The target is a DsbA family protein from an unclassified Streptomyces: MSEPTPHPVVLDVWCDLQCPDCRTALDDVRALRERFGDRLDVRLRHFPLEKHRHAYAAAQAAEEAVDQGKGREFYEAVLARVEDLDKGGEEFLLRTARELGLDADEFDTALIDGRHLLIVDADQAEGKAIGVTGTPTYVIDGERLDGGKSQEGLRTRIAEIATRLIAAEPSA

The starting design is a 67-residue minibinder: QTAAELAMRIYRLLYAYLGSEDAAFEILRRLFERYRGRRRGSRREFFERMLRAAERYRERRPRRLFQ

Computed backbone of the complex, before any changes:
């Protein structure tokens, strides 16, 4: 029986669900996942920006969607309609949860009782500690790559780093 | 335990994890502000929930969006 794959290359992505540039980041993440498969572990990190009125609620909602097993679907649905989040706030988040078949009563309670506040705050604090100031921000192999610029340049650079790390593995 | 005692336990866990007094204090300050804004359940119950979240933060982080 062969051993499990070596430790995957980790890509951290600090995102704000009310940030239109994070919608573009999803496309980059999809392409990178398609290219590298299980060799790339993409991790979402919350970084709600202070200027975005609904970003904090959206981050908490995404955590509840993860707990209910549809985190990816929720994140994608919200970013695809980021303008609707901007206009509708928590009502949009609840509607999205219902459309995905989530437990709407539990979802509504999660937005009220604060169960996810600390996780979001801790992610944001970690991002600030490593110099994140905007979204999306990518971190791979200790290198921080600021988003909001050409998406082609960022995807290419991330792929170069991942390729180098995979090629450097002794048992690969 | 009082809410104040729970708050201090939360602070210590965050400081141990984050390595920054400023960050741990800021998170705690925001939790107090948010508690006042929502009024769901008792203050003790709210901070008990936050303590459990702080204890679990290491175990659940980072999250895998695409797995």

The binder's second and third helices rest against a target helix that presents greasy Leu117, Leu118 and Ile119, small Ala122 and Ala125, and acidic Asp121, Asp123 and Glu126. Its tail reaches a second patch, around target Val29, Leu44 and Arg72.

Every structure and outcome here is a model's prediction, untested at the bench. Swaps always refer to the binder, and each design is compared with the baseline, the best one so far.

## Design 1

The first swaps are p.Phe46Tyr and p.Phe66Tyr. Phe46, in helix 3, rests on target Leu117, while Phe66, in the tail, lies against target Val29, Arg33 and Arg72.

Predicted engagement of the target stays about the same, so the baseline stands. Tyr66 keeps that packing but loses a backbone hydrogen bond to Arg33, and Tyr46 only grazes Leu117. The added hydroxyls seem to offer little.

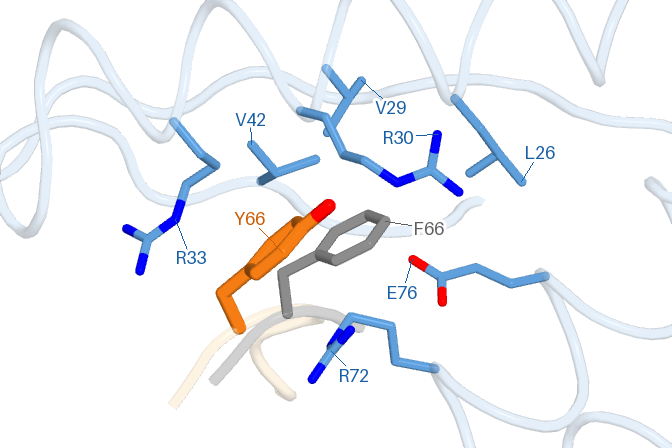
The p.Phe66Tyr swap near target Val29, Arg33 and Arg72, with the old side chain gray, the new one orange and target residues blue. Throughout, dashed lines are the polar contacts of just the one model drawn; the description keeps to bonds found in a majority of the models.

## Design 2

Next come p.Arg34Val and p.Leu65Tyr. Arg34, in helix 2, hydrogen-bonds to target Tyr56, pairs with Asp121 and touches Leu117. Leu65, in the tail, contacts target Leu44 and Tyr75.

Grafting these on improves the predicted grip, making a new baseline. The binder shifts, with Val34 keeping only Leu117 and Tyr65 only Leu44, while binder Leu14 reaches target Leu118. These contacts don't explain the gain, and neither swap can claim it alone.

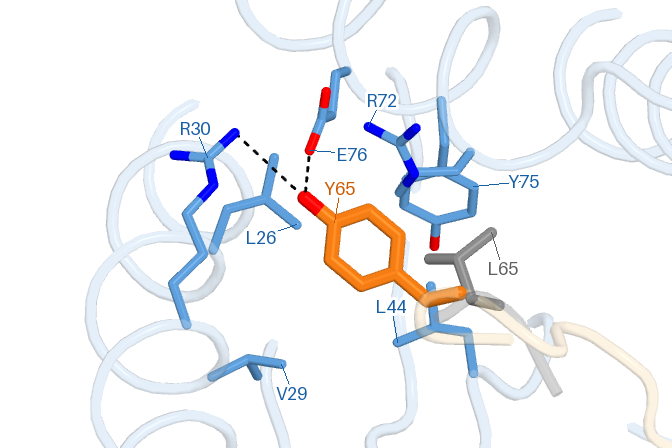
The p.Leu65Tyr swap near target Leu44, Arg72 and Tyr75.

## Design 3

This design pairs p.Leu18Met with p.Arg61Asn. Leu18, in helix 1, sits against target Ala125 and Glu126, and Arg61, in helix 3, brushes target Arg43.

What the pair produces is weaker predicted binding. Met18 only skims target Ala122 and Ala125, and Asn61 finds no lasting partner. Flexible methionine may pack less well here, though either swap could be responsible.

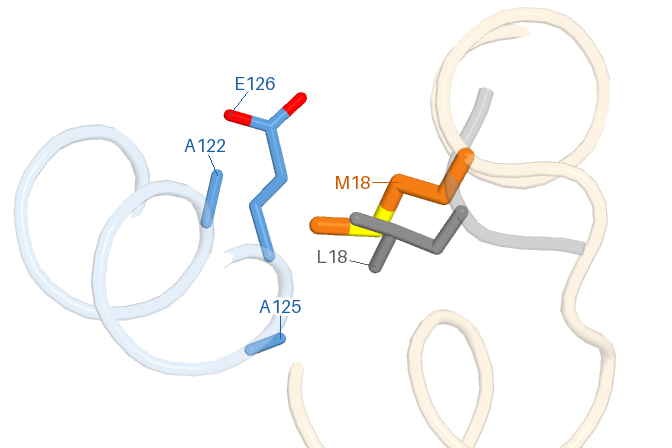
The p.Leu18Met swap beside target Ala122, Ala125 and Glu126.

## Design 4

The swap p.Arg60Ile replaces a helix 3 arginine that forms salt bridges with target Glu63 and Asp123.

The computed verdict is detrimental. Ile60 makes only glancing contact with target Ile119. This acidic spot probably needs a long, positive side chain.

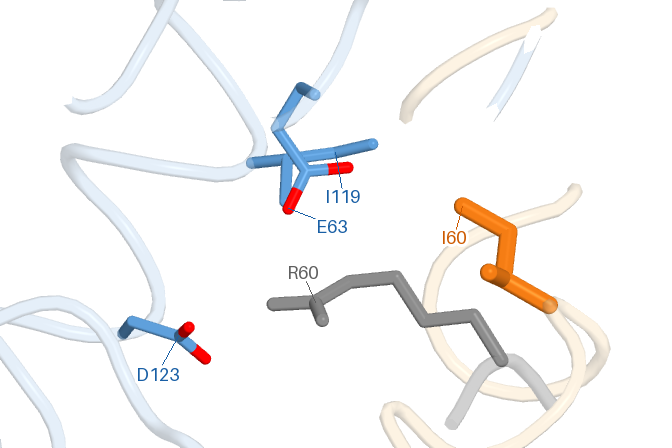
The p.Arg60Ile swap among target Glu63, Ile119 and Asp123.

## Design 5

At the end of helix 3, p.Pro62Arg replaces a proline with no consistent target contact in the baseline.

Following this swap, the binder is predicted to bind more strongly, and it becomes the baseline. Arg62 lies against target Arg43, and the backbone of binder Tyr65 now hydrogen-bonds to that of target Val42. Two arginines offer no charge attraction, so the benefit may come from packing, or from freeing the tail of proline's rigidity to settle along the target's strand.

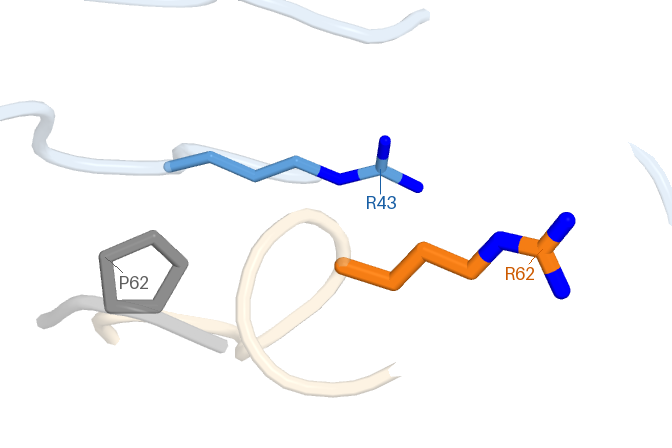
The p.Pro62Arg swap beside target Arg43, with the old binder overlaid on the new pose.

## Design 6

Here p.Leu14Phe, p.Ile27Leu, p.Arg38Ala and p.Arg64Pro arrive together. Leu14, in helix 1, touches target Leu118. In helix 2, Ile27 covers target Asp121 and Ala122, and Arg38 hydrogen-bonds to the backbone of target Ile112. Arg64, in the tail, pairs with target Asp41.

Predicted engagement wanes sharply. Phe14 and Leu27 still pack, but Ala38 and Pro64 cannot make the arginines' polar links. Those losses, or a stiffened tail, could contribute, but no single cause is isolated.

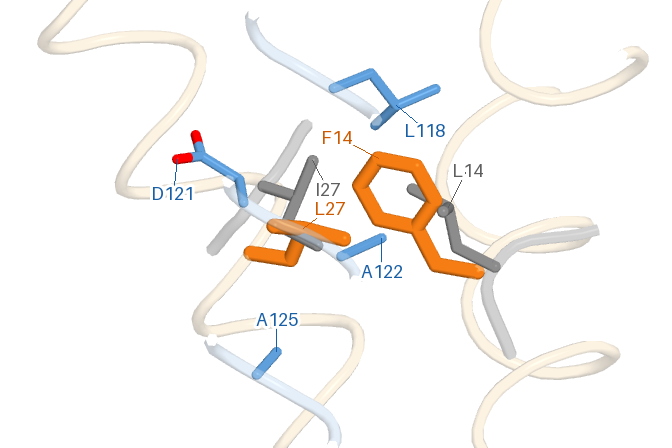
The p.Ile27Leu and p.Leu14Phe swaps near target Leu118, Asp121 and Ala122.

## Design 7

This set is p.Ile10Leu, p.Ile27Tyr, p.Ala54Lys and p.Arg64Asn. Ile10, in helix 1, grazes target Leu118, and Ala54, in helix 3, sits against it. Ile27 and Arg64 have the contacts just described.

Adding them greatly loosens the predicted grip, and the model cannot place the binder reliably. Crowding by Tyr27 is plausible, as is a poor match between charged Lys54 and greasy Leu118.

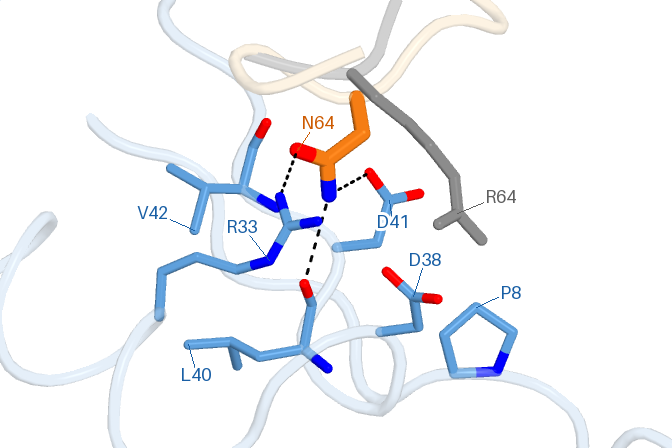
The p.Arg64Asn swap near target Arg33 and Asp41.

## Design 8

On its own, p.Leu18Phe enlarges the side chain resting on target Ala125 and Glu126.

The result is weaker predicted binding. Phe18 contacts target Ala122 and Glu126, while binder Leu14 loses target Leu118. The ring may nudge helix 1 aside in this setting.

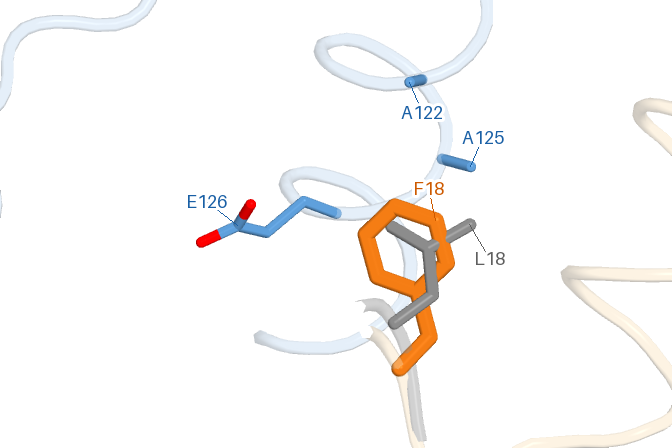
The p.Leu18Phe swap beside target Ala122, Ala125 and Glu126.

## Design 9

The swaps are p.Met50Glu and p.Tyr65Leu. Met50, in helix 3, covers target Arg115 and Leu118. Tyr65 now nestles among target Leu26, Val42, Leu44 and Arg72 and hydrogen-bonds to Glu76.

The model judges the pair detrimental. Glu50 hardly reaches Leu118, and Leu65 keeps the backbone bond to Val42 but loses Leu26 and Glu76. Both changes could cost: a charge suits a greasy surface poorly, and leucine lacks tyrosine's reach and hydroxyl.

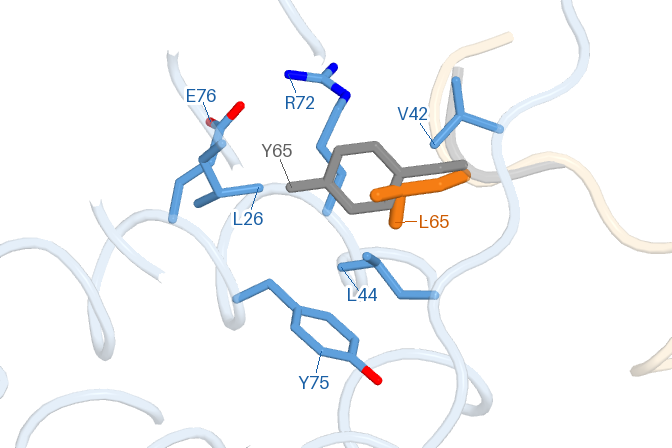
The p.Tyr65Leu swap among target Leu26, Leu44, Arg72 and Glu76.

## Design 10

Now p.Tyr57Phe joins p.Phe66Thr. Tyr57, in helix 3, lies on target Ile119 and Ala122 and hydrogen-bonds to Arg45, Asp123 and Glu126. Phe66 sits among target Val29, Arg30, Arg33, Val42 and Arg72.

After these swaps, the binder is expected to bind far more weakly. The pose moves, Phe57 packs without the hydrogen bonds, and little Thr66 gives up most of the ring's contacts. Two likely anchors go at once, so their shares are unknown.

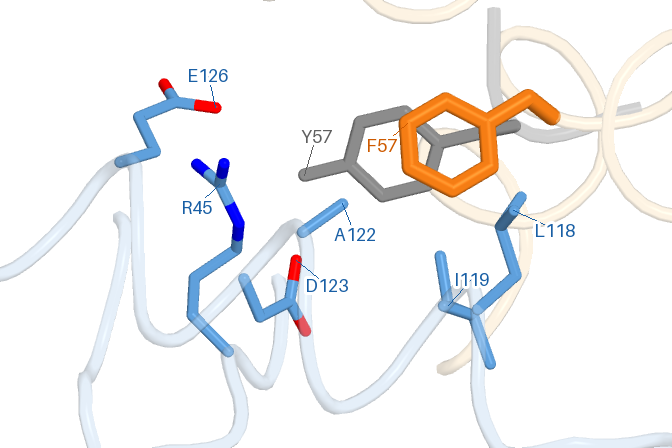
The p.Tyr57Phe swap near target Arg45, Asp123 and Glu126.

## Design 11

This design combines p.Leu31Phe, p.Tyr57Gln, p.Arg60Tyr and p.Tyr65Ile. Leu31, in helix 2, touches target Leu117, and Arg60 bridges to target Glu63 and Asp123. Both tyrosines mix packing with hydrogen bonds, as above.

Modelled engagement collapses, leaving no trustworthy pose. Losing the charge at 60 fits design 4, but the other swaps may matter as much.

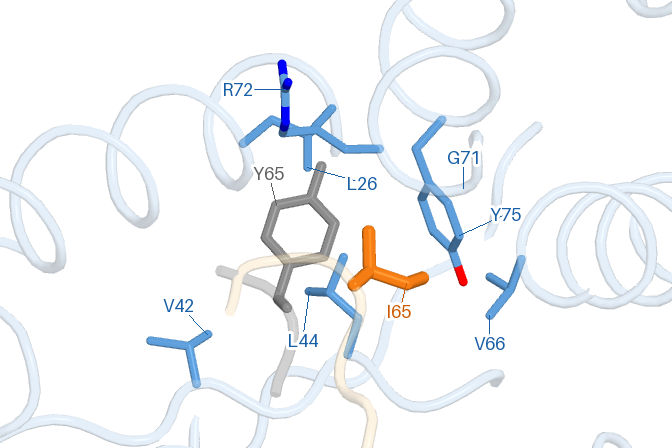
The p.Tyr65Ile swap near target Leu26, Val42 and Leu44.

## Design 12

In helix 2, p.Ala23Ile enlarges a residue that just brushes target Ala125.

Putting it on the baseline loosens the predicted grip. Ile23 reaches target Ala125 and Ala129, but binder Leu14, Leu18 and Ile27 lose target Leu118, Glu126 and Asp121, respectively. The added bulk seems to unsettle its neighbors.

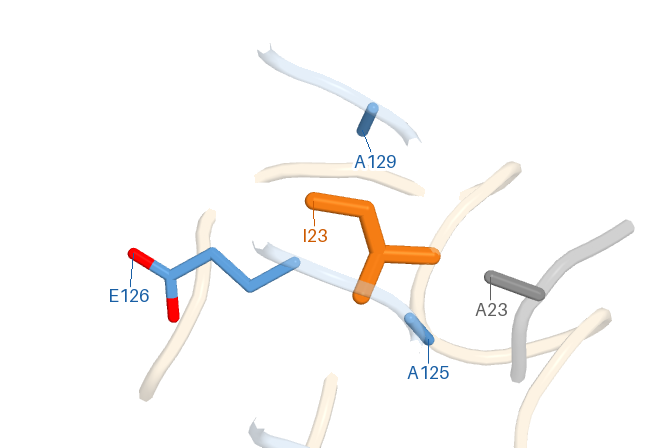
The p.Ala23Ile swap beside target Ala125 and Ala129.

## Design 13

Here p.Ile27Tyr appears alone, at the position covering target Asp121 and Ala122.

It produces far weaker predicted binding, with no dependable placement. There is probably too little room for tyrosine between the helices, and this swap alone could account for design 7.

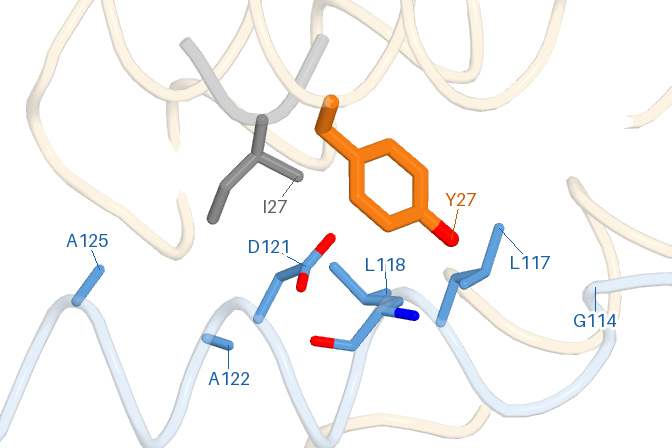
The p.Ile27Tyr swap facing target Leu118, Asp121 and Ala122.

## Design 14

The swap p.Arg30Ile removes a helix 2 arginine that packs against and hydrogen-bonds to target Tyr56 while pairing with Asp121.

The computed verdict is severely detrimental, and the model settles on no convincing complex. Isoleucine supplies neither polar interaction, which suggests that this arginine helps locate the whole binder.

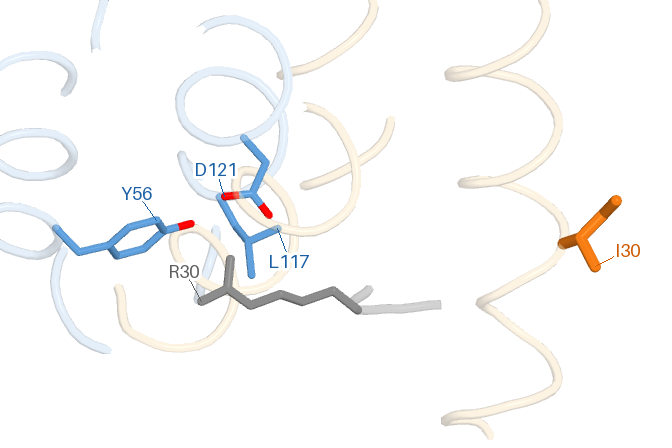
The p.Arg30Ile swap near target Tyr56, Leu117 and Asp121, with the variant overlaid on the earlier pose.

## Design 15

In the tail, p.Arg64Gly removes the salt bridge partner of target Asp41, and p.Phe66Arg replaces the ring lying between target Val29, Arg33 and Arg72.

With both swaps, predicted binding is weaker. The binder shifts, Gly64 skims target Val10 and Arg43, and Arg66 holds no stable contact. The target's nearby arginines may repel it, though the glycine's part is not separated.

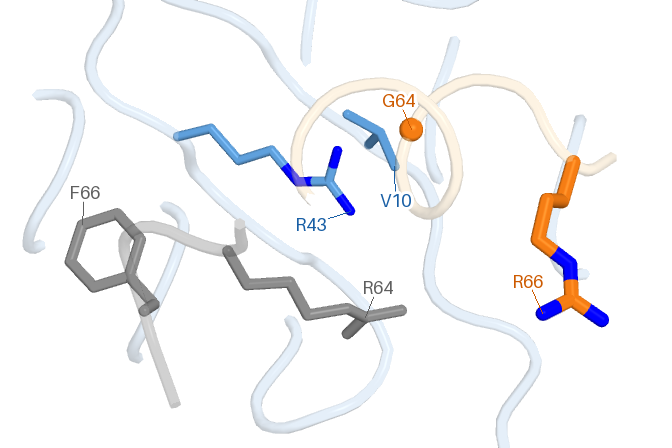
The p.Phe66Arg and p.Arg64Gly swaps with target Val10 and Arg43, the old binder overlaid on the new pose.

## Design 16

This design brings together p.Leu18Phe, p.Ala23Ile, p.Val34His and p.Arg64Gly. Leu18 and Ala23 lie by target Ala125, and Val34 touches target Leu117. Arg64 pairs with target Asp41 but also sits near like-charged Arg33.

Predicted engagement intensifies, giving a new baseline. His34 hydrogen-bonds to target Tyr56 and Asp121 while keeping Leu117. Phe18 meets target Ala122 and Glu126, Ile23 reaches Ala129, and Gly64 lightly touches the strand around Val42.

Histidine's polar links are an appealing explanation, but it is never tried alone. Phe18 and Ile23 each hurt separately, so their value may depend on their company.

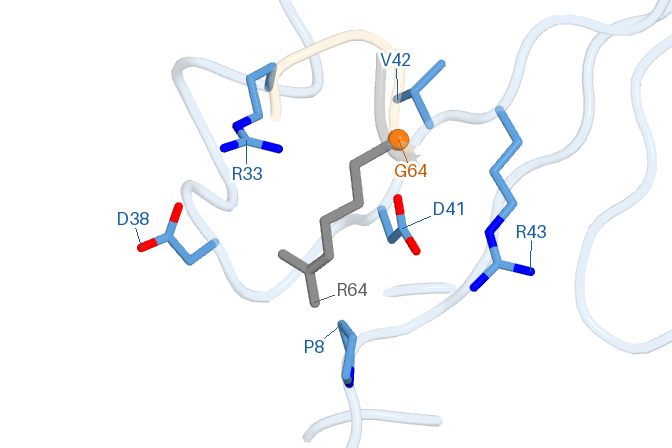
The p.Arg64Gly swap near target Arg33, Asp41, Val42 and Arg43.

## What this target wants

Design 16 is the best overall, with a confidently modelled interface and far better predicted binding than the start. It carries p.Leu18Phe, p.Ala23Ile, p.Arg34His, p.Pro62Arg, p.Arg64Gly and p.Leu65Tyr.

Its sequence is: QTAAELAMRIYRLLYAYFGSEDIAFEILRRLFEHYRGRRRGSRREFFERMLRAAERYRERRRRGYFQ

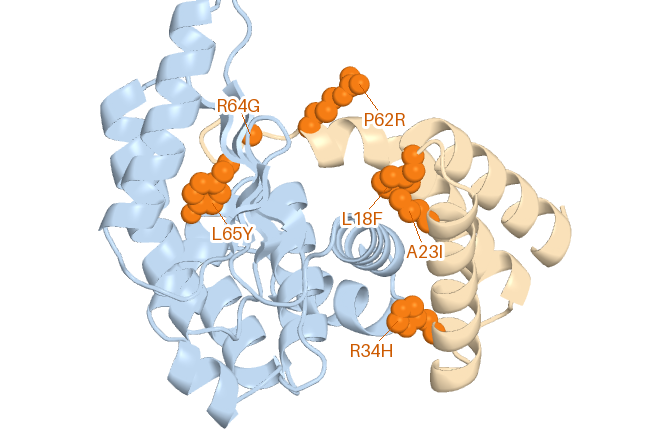
The final complex, with the target pale blue, the binder pale orange and side chains that differ from the start as orange spheres.

The predictions favor a snug, nonpolar center: binder Ile27 against target Ala122, and Leu31, Met50, Ala53 and Ala54 around target Leu118. Beside it they favor positive partners for the target's acids, with binder Arg30 at target Asp121 and Arg60 near target Glu63. Binder His34 and Tyr57 add rings that both pack and hydrogen-bond, although the evidence for them comes from combined swaps.

Toward the tail, the predictions prefer arginine to proline at binder position 62. They also appear to favor aromatics at 65 and 66, with tyrosine reaching target Glu76 and phenylalanine lying by target Val29.

The clearest things to avoid are tyrosine at binder position 27 and loss of the arginines at 30 and 60. Charges facing target Leu118 and small or positive residues at binder position 66 look risky too. Extra bulk at 18 or 23 is favored only as part of the final combination.